Biochemist: The target is bacterial flavodoxin: MDKVGIFYGSTTGDTETIAMSLASQLKNYDVDVYNVNSAAKEDVEAYDNLILASSTWGLGELQSDWIDFIEELKEVDLKNKKIALVGTGDQDMYADTFVDAIGIIYEELKASEAEFVGHYPSDTYDFSDSRALVDEKLIGLAIDNTNQSDLTETRIEEWCQGLF

The starting binder is: MTEEQEEVLEELREALEEKVEEYGAPEELAEELLKEMRAAIERFPDLKEVRERALVYIEDFFEHNFG

Computed backbone of the complex, before any changes:
């Protein structure tokens, strides 16, 4: 069974909950879940399939644990790895920085030769701007449990189909 | 960081610590959010705008999550 490593950064616990839901949804994989505050680059090296998950608040910056972990991750040879991104945020309160953190992760790693997978349609969201929006699609899955909690389960189910 | 950026960061620290106390939030939350604000200050050229957005964000974050 192929392996997936989920690496999440979470300030208030919402992204941790989403990471666990993703793990349970990926039934055909051997899934391990790491909080980036206690992970090392060696943990990332063990997986060919990666999910990188981060919350975004207000200012559109990386979640605090991700600020440190991204520097370790840039030291990993990511060639031949598949990277899927998941962001959590509030598209109404922070409409111009919605899920910016996964946009930042993408920008920091796009020169790494990793294959970014799991782009998601943007048309069911209602935000004004995001660094995660590229060519009218989100570069990863966006979750908004504050304003669209009724869509979360379906979004996770759809996104996980054929992800890797 | 410049001296001006450090002054803004200290102002934000004080605002965060006041909110942590006011709402009874976890003590470490102020430093976690301040780390994100430091990154924003370093990435964005308009220090006055970043400061104003950060102060609004502090009010909104605590009201939304603990209010």
């Amino acid at each position: 069974m192929d392996k997936v490593g989920i690496f999440y950064g979470s300030t208030t616990g919402d992204t941790e909950t989403i990471a666990m839901s993703l793990a349970s949804q990926l039934k055909n994989y051997d899934v391990d879940v790491y909080n980036v505050n206690s992970a090392a680059k060696e943990d990332v090296e063990a997986y060919d399939n990666l999910i990188l998950a981060s919350s975004t608040w207000g200012l559109g910056e990386l979640q605090s644990d991700w600020i440190d972990f991204i520097e370790e991750l840039k030291e990993v040879d990511l060639k031949n790895k598949k990277i899927a991104l998941v962001g959590t945020g509030d598209q109404d309160m922070y409409a111009d920085t919605f899920v910016d953190a996964i946009g930042i992760i993408y920008e920091e790693l796009k020169a790494s030769e990793a294959e970014f997978v799991g782009h998601y349609p943007s048309d069911t969201y209602d935000f004004s701007d995001s660094r995660a929006l590229v060519d009218e699609k989100l570069i990863g899955l966006a979750i908004d449990n504050t304003n669209q909690s009724d869509l979360t389960e379906t979004r996770i189910e759809e996104w996980c189909q054929g992800l890797f | 960081m410049t001296e001006e950026q450090e002054e803004v960061l200290e102002e934000l620290r004080e605002a965060l610590e006041e909110k942590v106390e006011e709402y009874g939030a976890p003590e470490e939350l102020a430093e976690e959010l301040l780390k994100e604000m430091r990154a924003a200050i370093e990435r964005f050229p308009d220090l006055k705008e970043v400061r104003e957005r950060a102060l609004v964000y502090i009010e909104d974050f605590f009201e939304h999550n603990f209010g």

Structural biologist: All the structures and changes in binding here are computed predictions, not measurements.

Biochemist: What does E32->Q/E36->M/R43->Q/A54->G do to the binder?

Structural biologist: It is predicted to be harmful. On helix 2, E36 hydrogen-bonds to target S64's backbone and R43 pairs with target E61, while E32 only grazes the surface. A54, on helix 3, meets target L59. The mutant has no reliable placement, and no single replacement can be blamed.

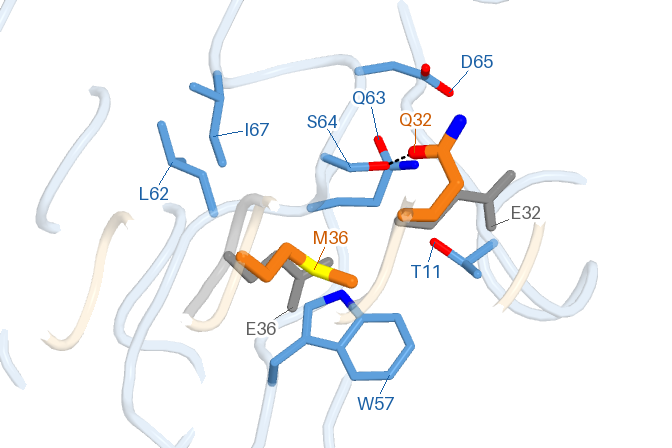
E36->M and E32->Q near target T11, Q63 and S64, with old side chains gray, new ones orange and target residues blue. Each close-up shows one of several predicted models, with close polar atoms joined by dashes; the text counts only contacts that most of the models share.

Biochemist: And A40->K/D60->Q?

Structural biologist: That comes out behind in the prediction, with its docking uncertain. A40 sits against target L59 and E61, where lysine may be too long. D60, on helix 3, only brushes target M93 and Y94.

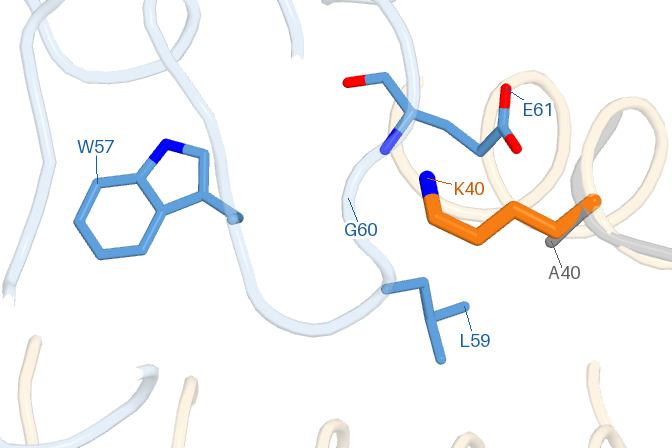
A40->K laid onto the earlier pose, beside target L59 and E61.

Biochemist: What about A39->R/F61->W?

Structural biologist: It is expected to hurt badly. A39 touches target E61, and F61 rests on target T12 and W57. Both grow, so crowding is plausible, but there is no trustworthy complex to inspect.

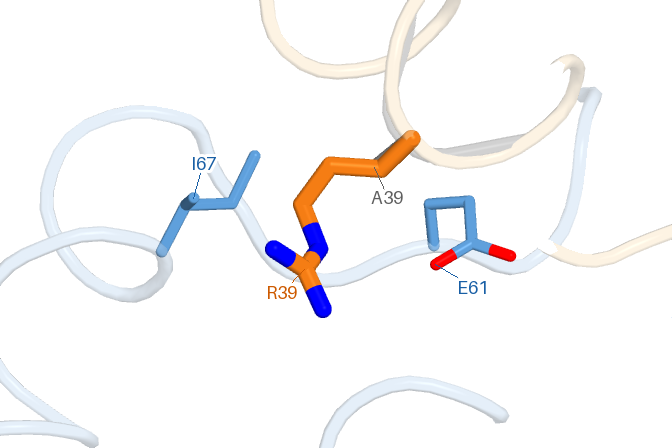
A39->R laid onto the earlier pose, near target E61 and I67.

Biochemist: How does L29->E/E32->A fare?

Structural biologist: It is predicted to be harmful, leaving the binding mode unclear. Both original helix 2 residues only skim target T11, and E32 also S64, so these faint contacts don't explain the loss.

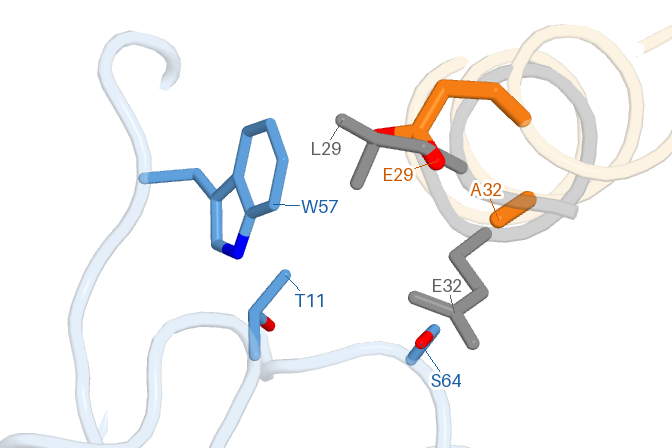
E32->A and L29->E near target T11, W57 and S64.

Biochemist: And E32->R/Y57->F?

Structural biologist: The pair is predicted to be harmless, but no better, so the incumbent, our best design so far, stays. R32 gains a salt bridge to target D65 and a hydrogen bond to target S10's backbone. F57 keeps the tyrosine's contacts with target W57, G58 and Y94 but loses L59. The effects may cancel.

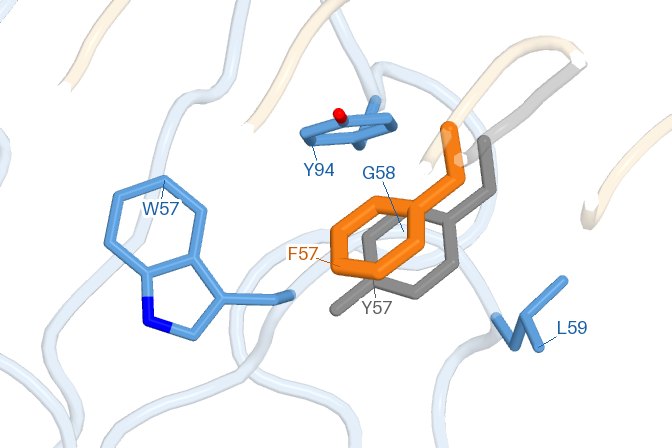
Y57->F among target W57, G58, L59 and Y94.

Biochemist: What happens with E36->L/F44->L?

Structural biologist: It comes out far behind in the prediction, with no convincing placement. Leucine cannot reproduce E36's side-chain hydrogen bonding near target S64. F44, in a loop, only grazes target L59 but might support the binder's fold.

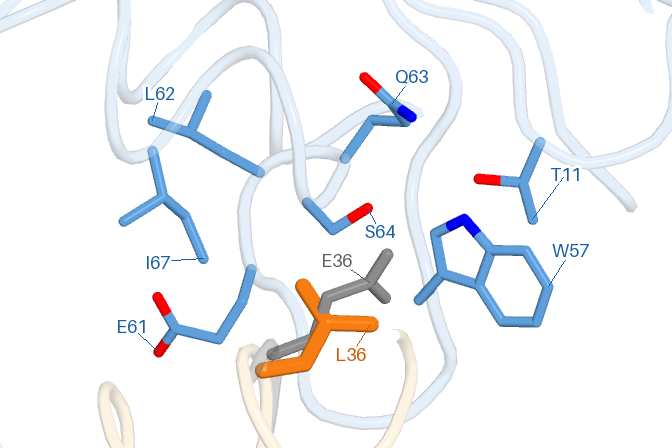
E36->L near target Q63, S64 and I67.

Biochemist: Next, E21->R/H64->R?

Structural biologist: This is expected to help, and it becomes the incumbent. On helix 3, H64 lies against target M93 and T146. R64 instead meets target W57, forms a salt bridge with D90 and hydrogen-bonds to T146. Binder D60 also gains a hydrogen bond to target Y94. Position 21, on helix 1, makes no lasting contact, though its charge reversal could suit this acidic target.

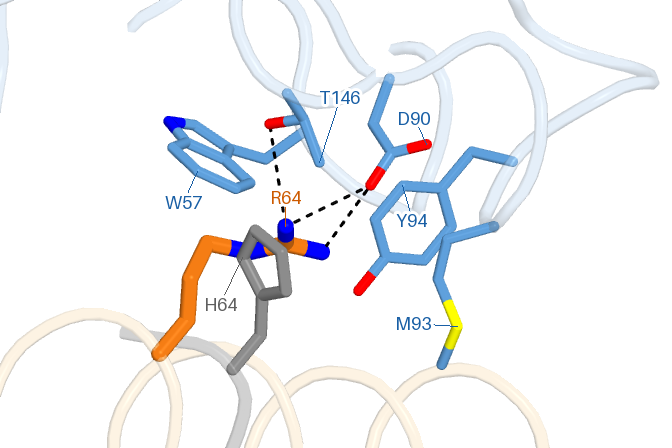
H64->R among target W57, D90, M93 and T146.

Biochemist: And E7->R/E28->S/E36->V/R64->H?

Structural biologist: It comes out ahead in the prediction, and all four carry forward. V36 trades glutamate's hydrogen bond for packing against target W57, E61 and S64. H64 returns to target M93, giving up the salt bridge. Positions 7 and 28 stay clear of the target.

Elsewhere, binder E32 hydrogen-bonds to target T11, L33 reaches target W57, and F44 settles on target L59. Binder A39, A40 and Y57 lose touch with target E61, L59 and W57, respectively. Valine may let helix 2 sit more snugly, but its effect isn't isolated.

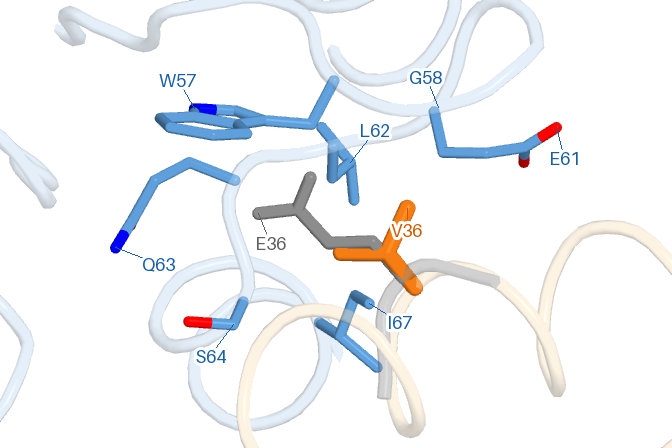
E36->V beside target W57, E61 and S64.

Biochemist: What about V36->I/H64->R?

Structural biologist: That is predicted to be very harmful, and the complex becomes uncertain. H64 loses its place to a residue that featured in an earlier gain, so I suspect isoleucine's extra carbon crowds valine's site by target W57. Arginine might also suit this incumbent less well.

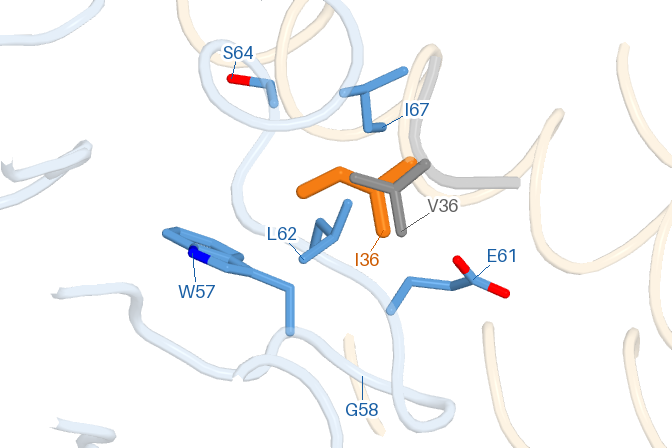
V36->I beside target W57, E61 and S64.

Biochemist: And A40->S alone?

Structural biologist: It is predicted to be helpful, giving a new incumbent. Alanine only touches target E61, whereas serine also hydrogen-bonds to it and reaches target L59. Binder A39 regains contact with E61 too. A small hydroxyl seems to satisfy that carboxylate without the bulk of lysine.

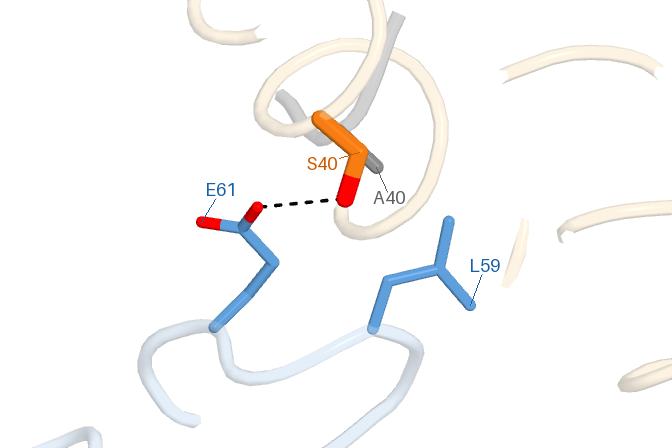
A40->S next to target L59 and E61.

Biochemist: How about R53->Y?

Structural biologist: It is expected to hurt. Both side chains lie against target L59 from helix 3, so the contacts don't explain it. Losing positive charge may matter, since R53 pairs with target D96 in the starting design.

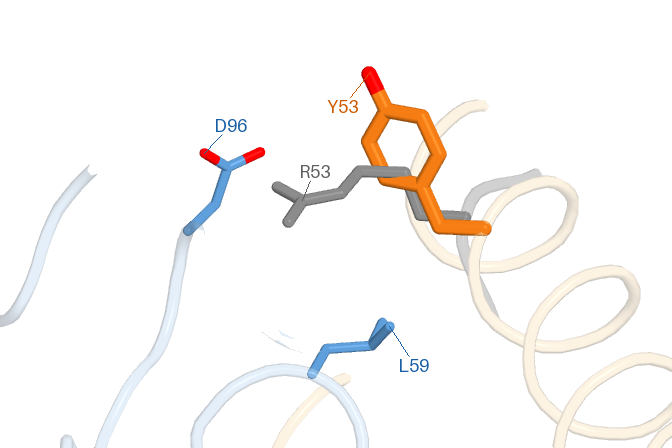
R53->Y near target L59 and D96.

Biochemist: And R43->L/R53->K?

Structural biologist: The prediction puts it far behind. R43 forms a salt bridge with target E61 and hydrogen-bonds to the backbone of L59 and G60, despite lying against the like-charged target R131. Leucine only grazes E61, and binder A39 loses that contact. K53 keeps both its charge and target L59, so R43's lost network is the likelier cause.

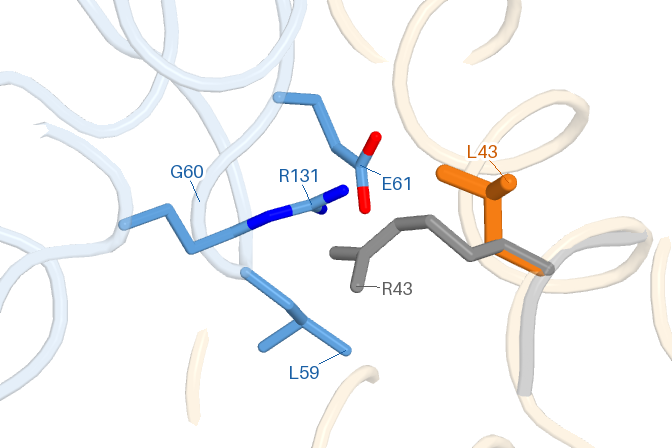
R43->L among target L59, G60, E61 and R131.

Biochemist: What does L33->F/D60->E give?

Structural biologist: It is predicted to be harmful. Position 33 still rests on target W57, which binder L29 now reaches too, and position 60 still just brushes target M93. The contacts offer no clear reason.

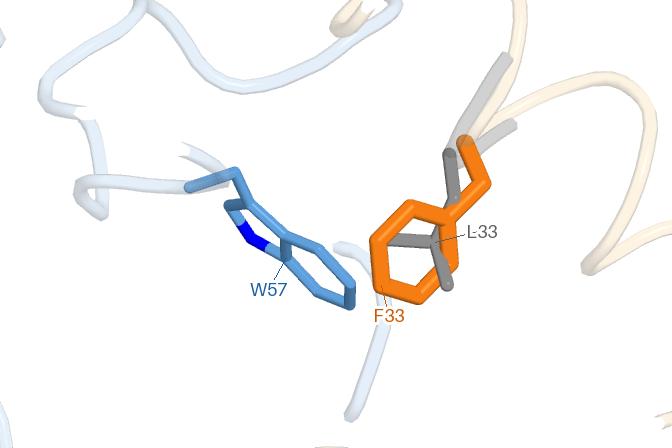
L33->F against target W57.

Biochemist: And E32->H/V36->I/R43->L/D60->I?

Structural biologist: That is expected to hurt greatly, and no dependable pose emerges. It removes R43's network and E32, which hydrogen-bonds to target T11, while enlarging V36 and making peripheral D60 hydrophobic. I36 and L43 each appear in an earlier large loss, making them suspects.

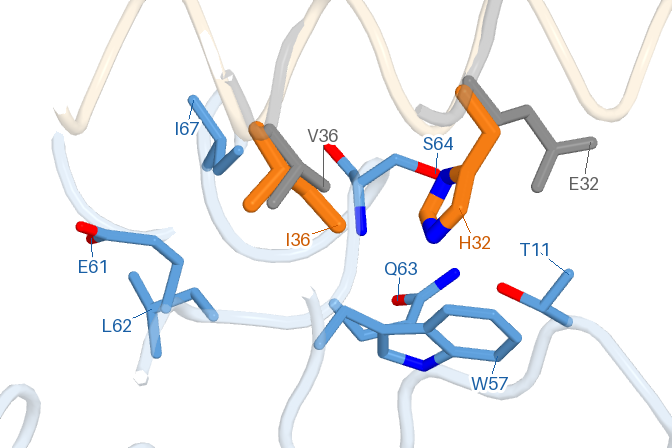
V36->I and E32->H laid onto the earlier pose, near target T11, W57 and S64.

Biochemist: What about E32->D/A54->S?

Structural biologist: The pair comes out ahead in the prediction and becomes the incumbent. The shorter D32 leaves target T11 to nestle against target S64 and hydrogen-bond to it. Position 54 only skims target L59 either way, and binder S40 loses its L59 contact. Aspartate's reach may suit S64, though the replacements aren't separated.

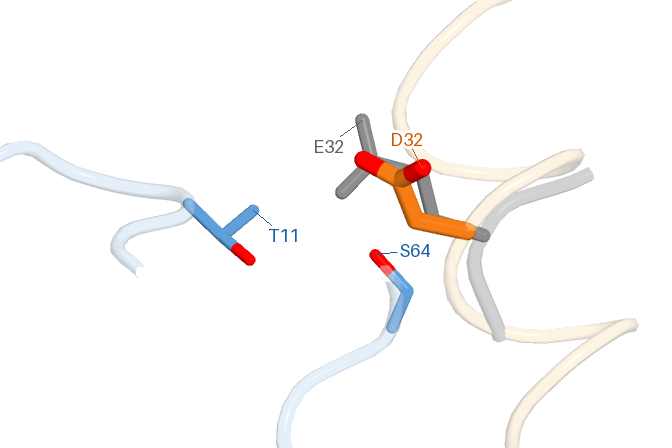
E32->D near target T11 and S64.

Biochemist: And F61->I?

Structural biologist: It is predicted to be harmless, with no gain, so F61 stays. Both residues lean on target W57, suggesting that hydrophobic contact matters more here than an aromatic ring.

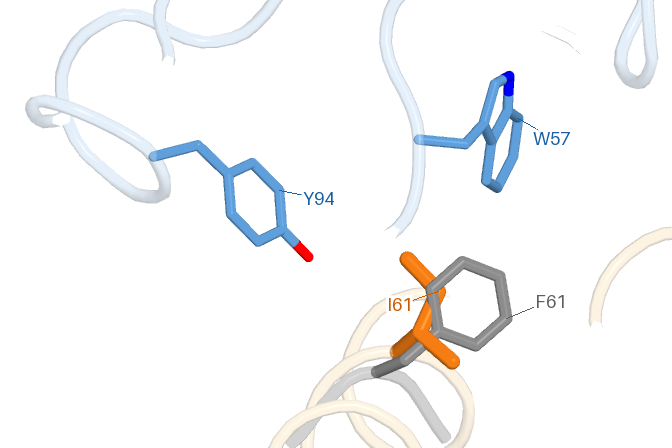
F61->I near target W57 and Y94.

Biochemist: Which design is best overall?

Structural biologist: The one carrying E7->R/E21->R/E28->S/E32->D/E36->V/A40->S/A54->S. It comes out far ahead of the start in the prediction, with a confidently modelled interface: MTEEQERVLEELREALEEKVREYGAPESLAEDLLKVMRASIERFPDLKEVRERSLVYIEDFFEHNFG

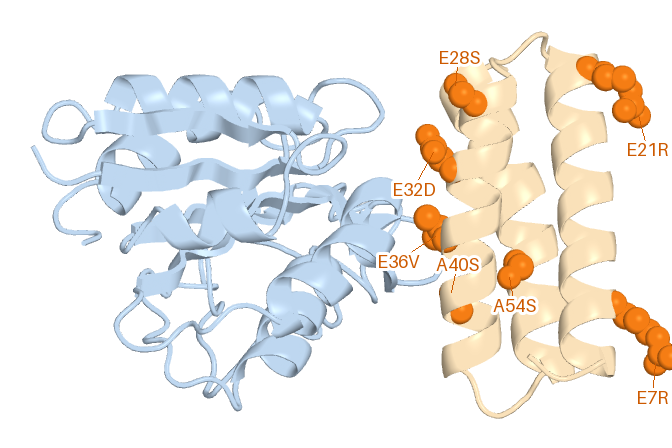
The final complex, with target pale blue, binder pale orange and side chains that differ from the start as orange spheres.

Biochemist: So what does this target want from a binder?

Structural biologist: The predictions favor hydrophobic cover for target W57, from binder L33, a compact V36, and phenylalanine or isoleucine at 61. Target L59 takes binder F44 and R53, while binder Y57 meets target G58 and Y94, and H64 meets target M93.

Around that patch they favor well-placed polar groups: a small hydroxyl at 40 and arginine at 43 for target E61, D32 for target S64, and K35 for target D68.

They disfavor tyrosine at 53. Less certainly, since these changes come with others, they suggest avoiding the loss of R43, larger hydrophobic residues at 33 or 36, and long side chains at 39 or 40.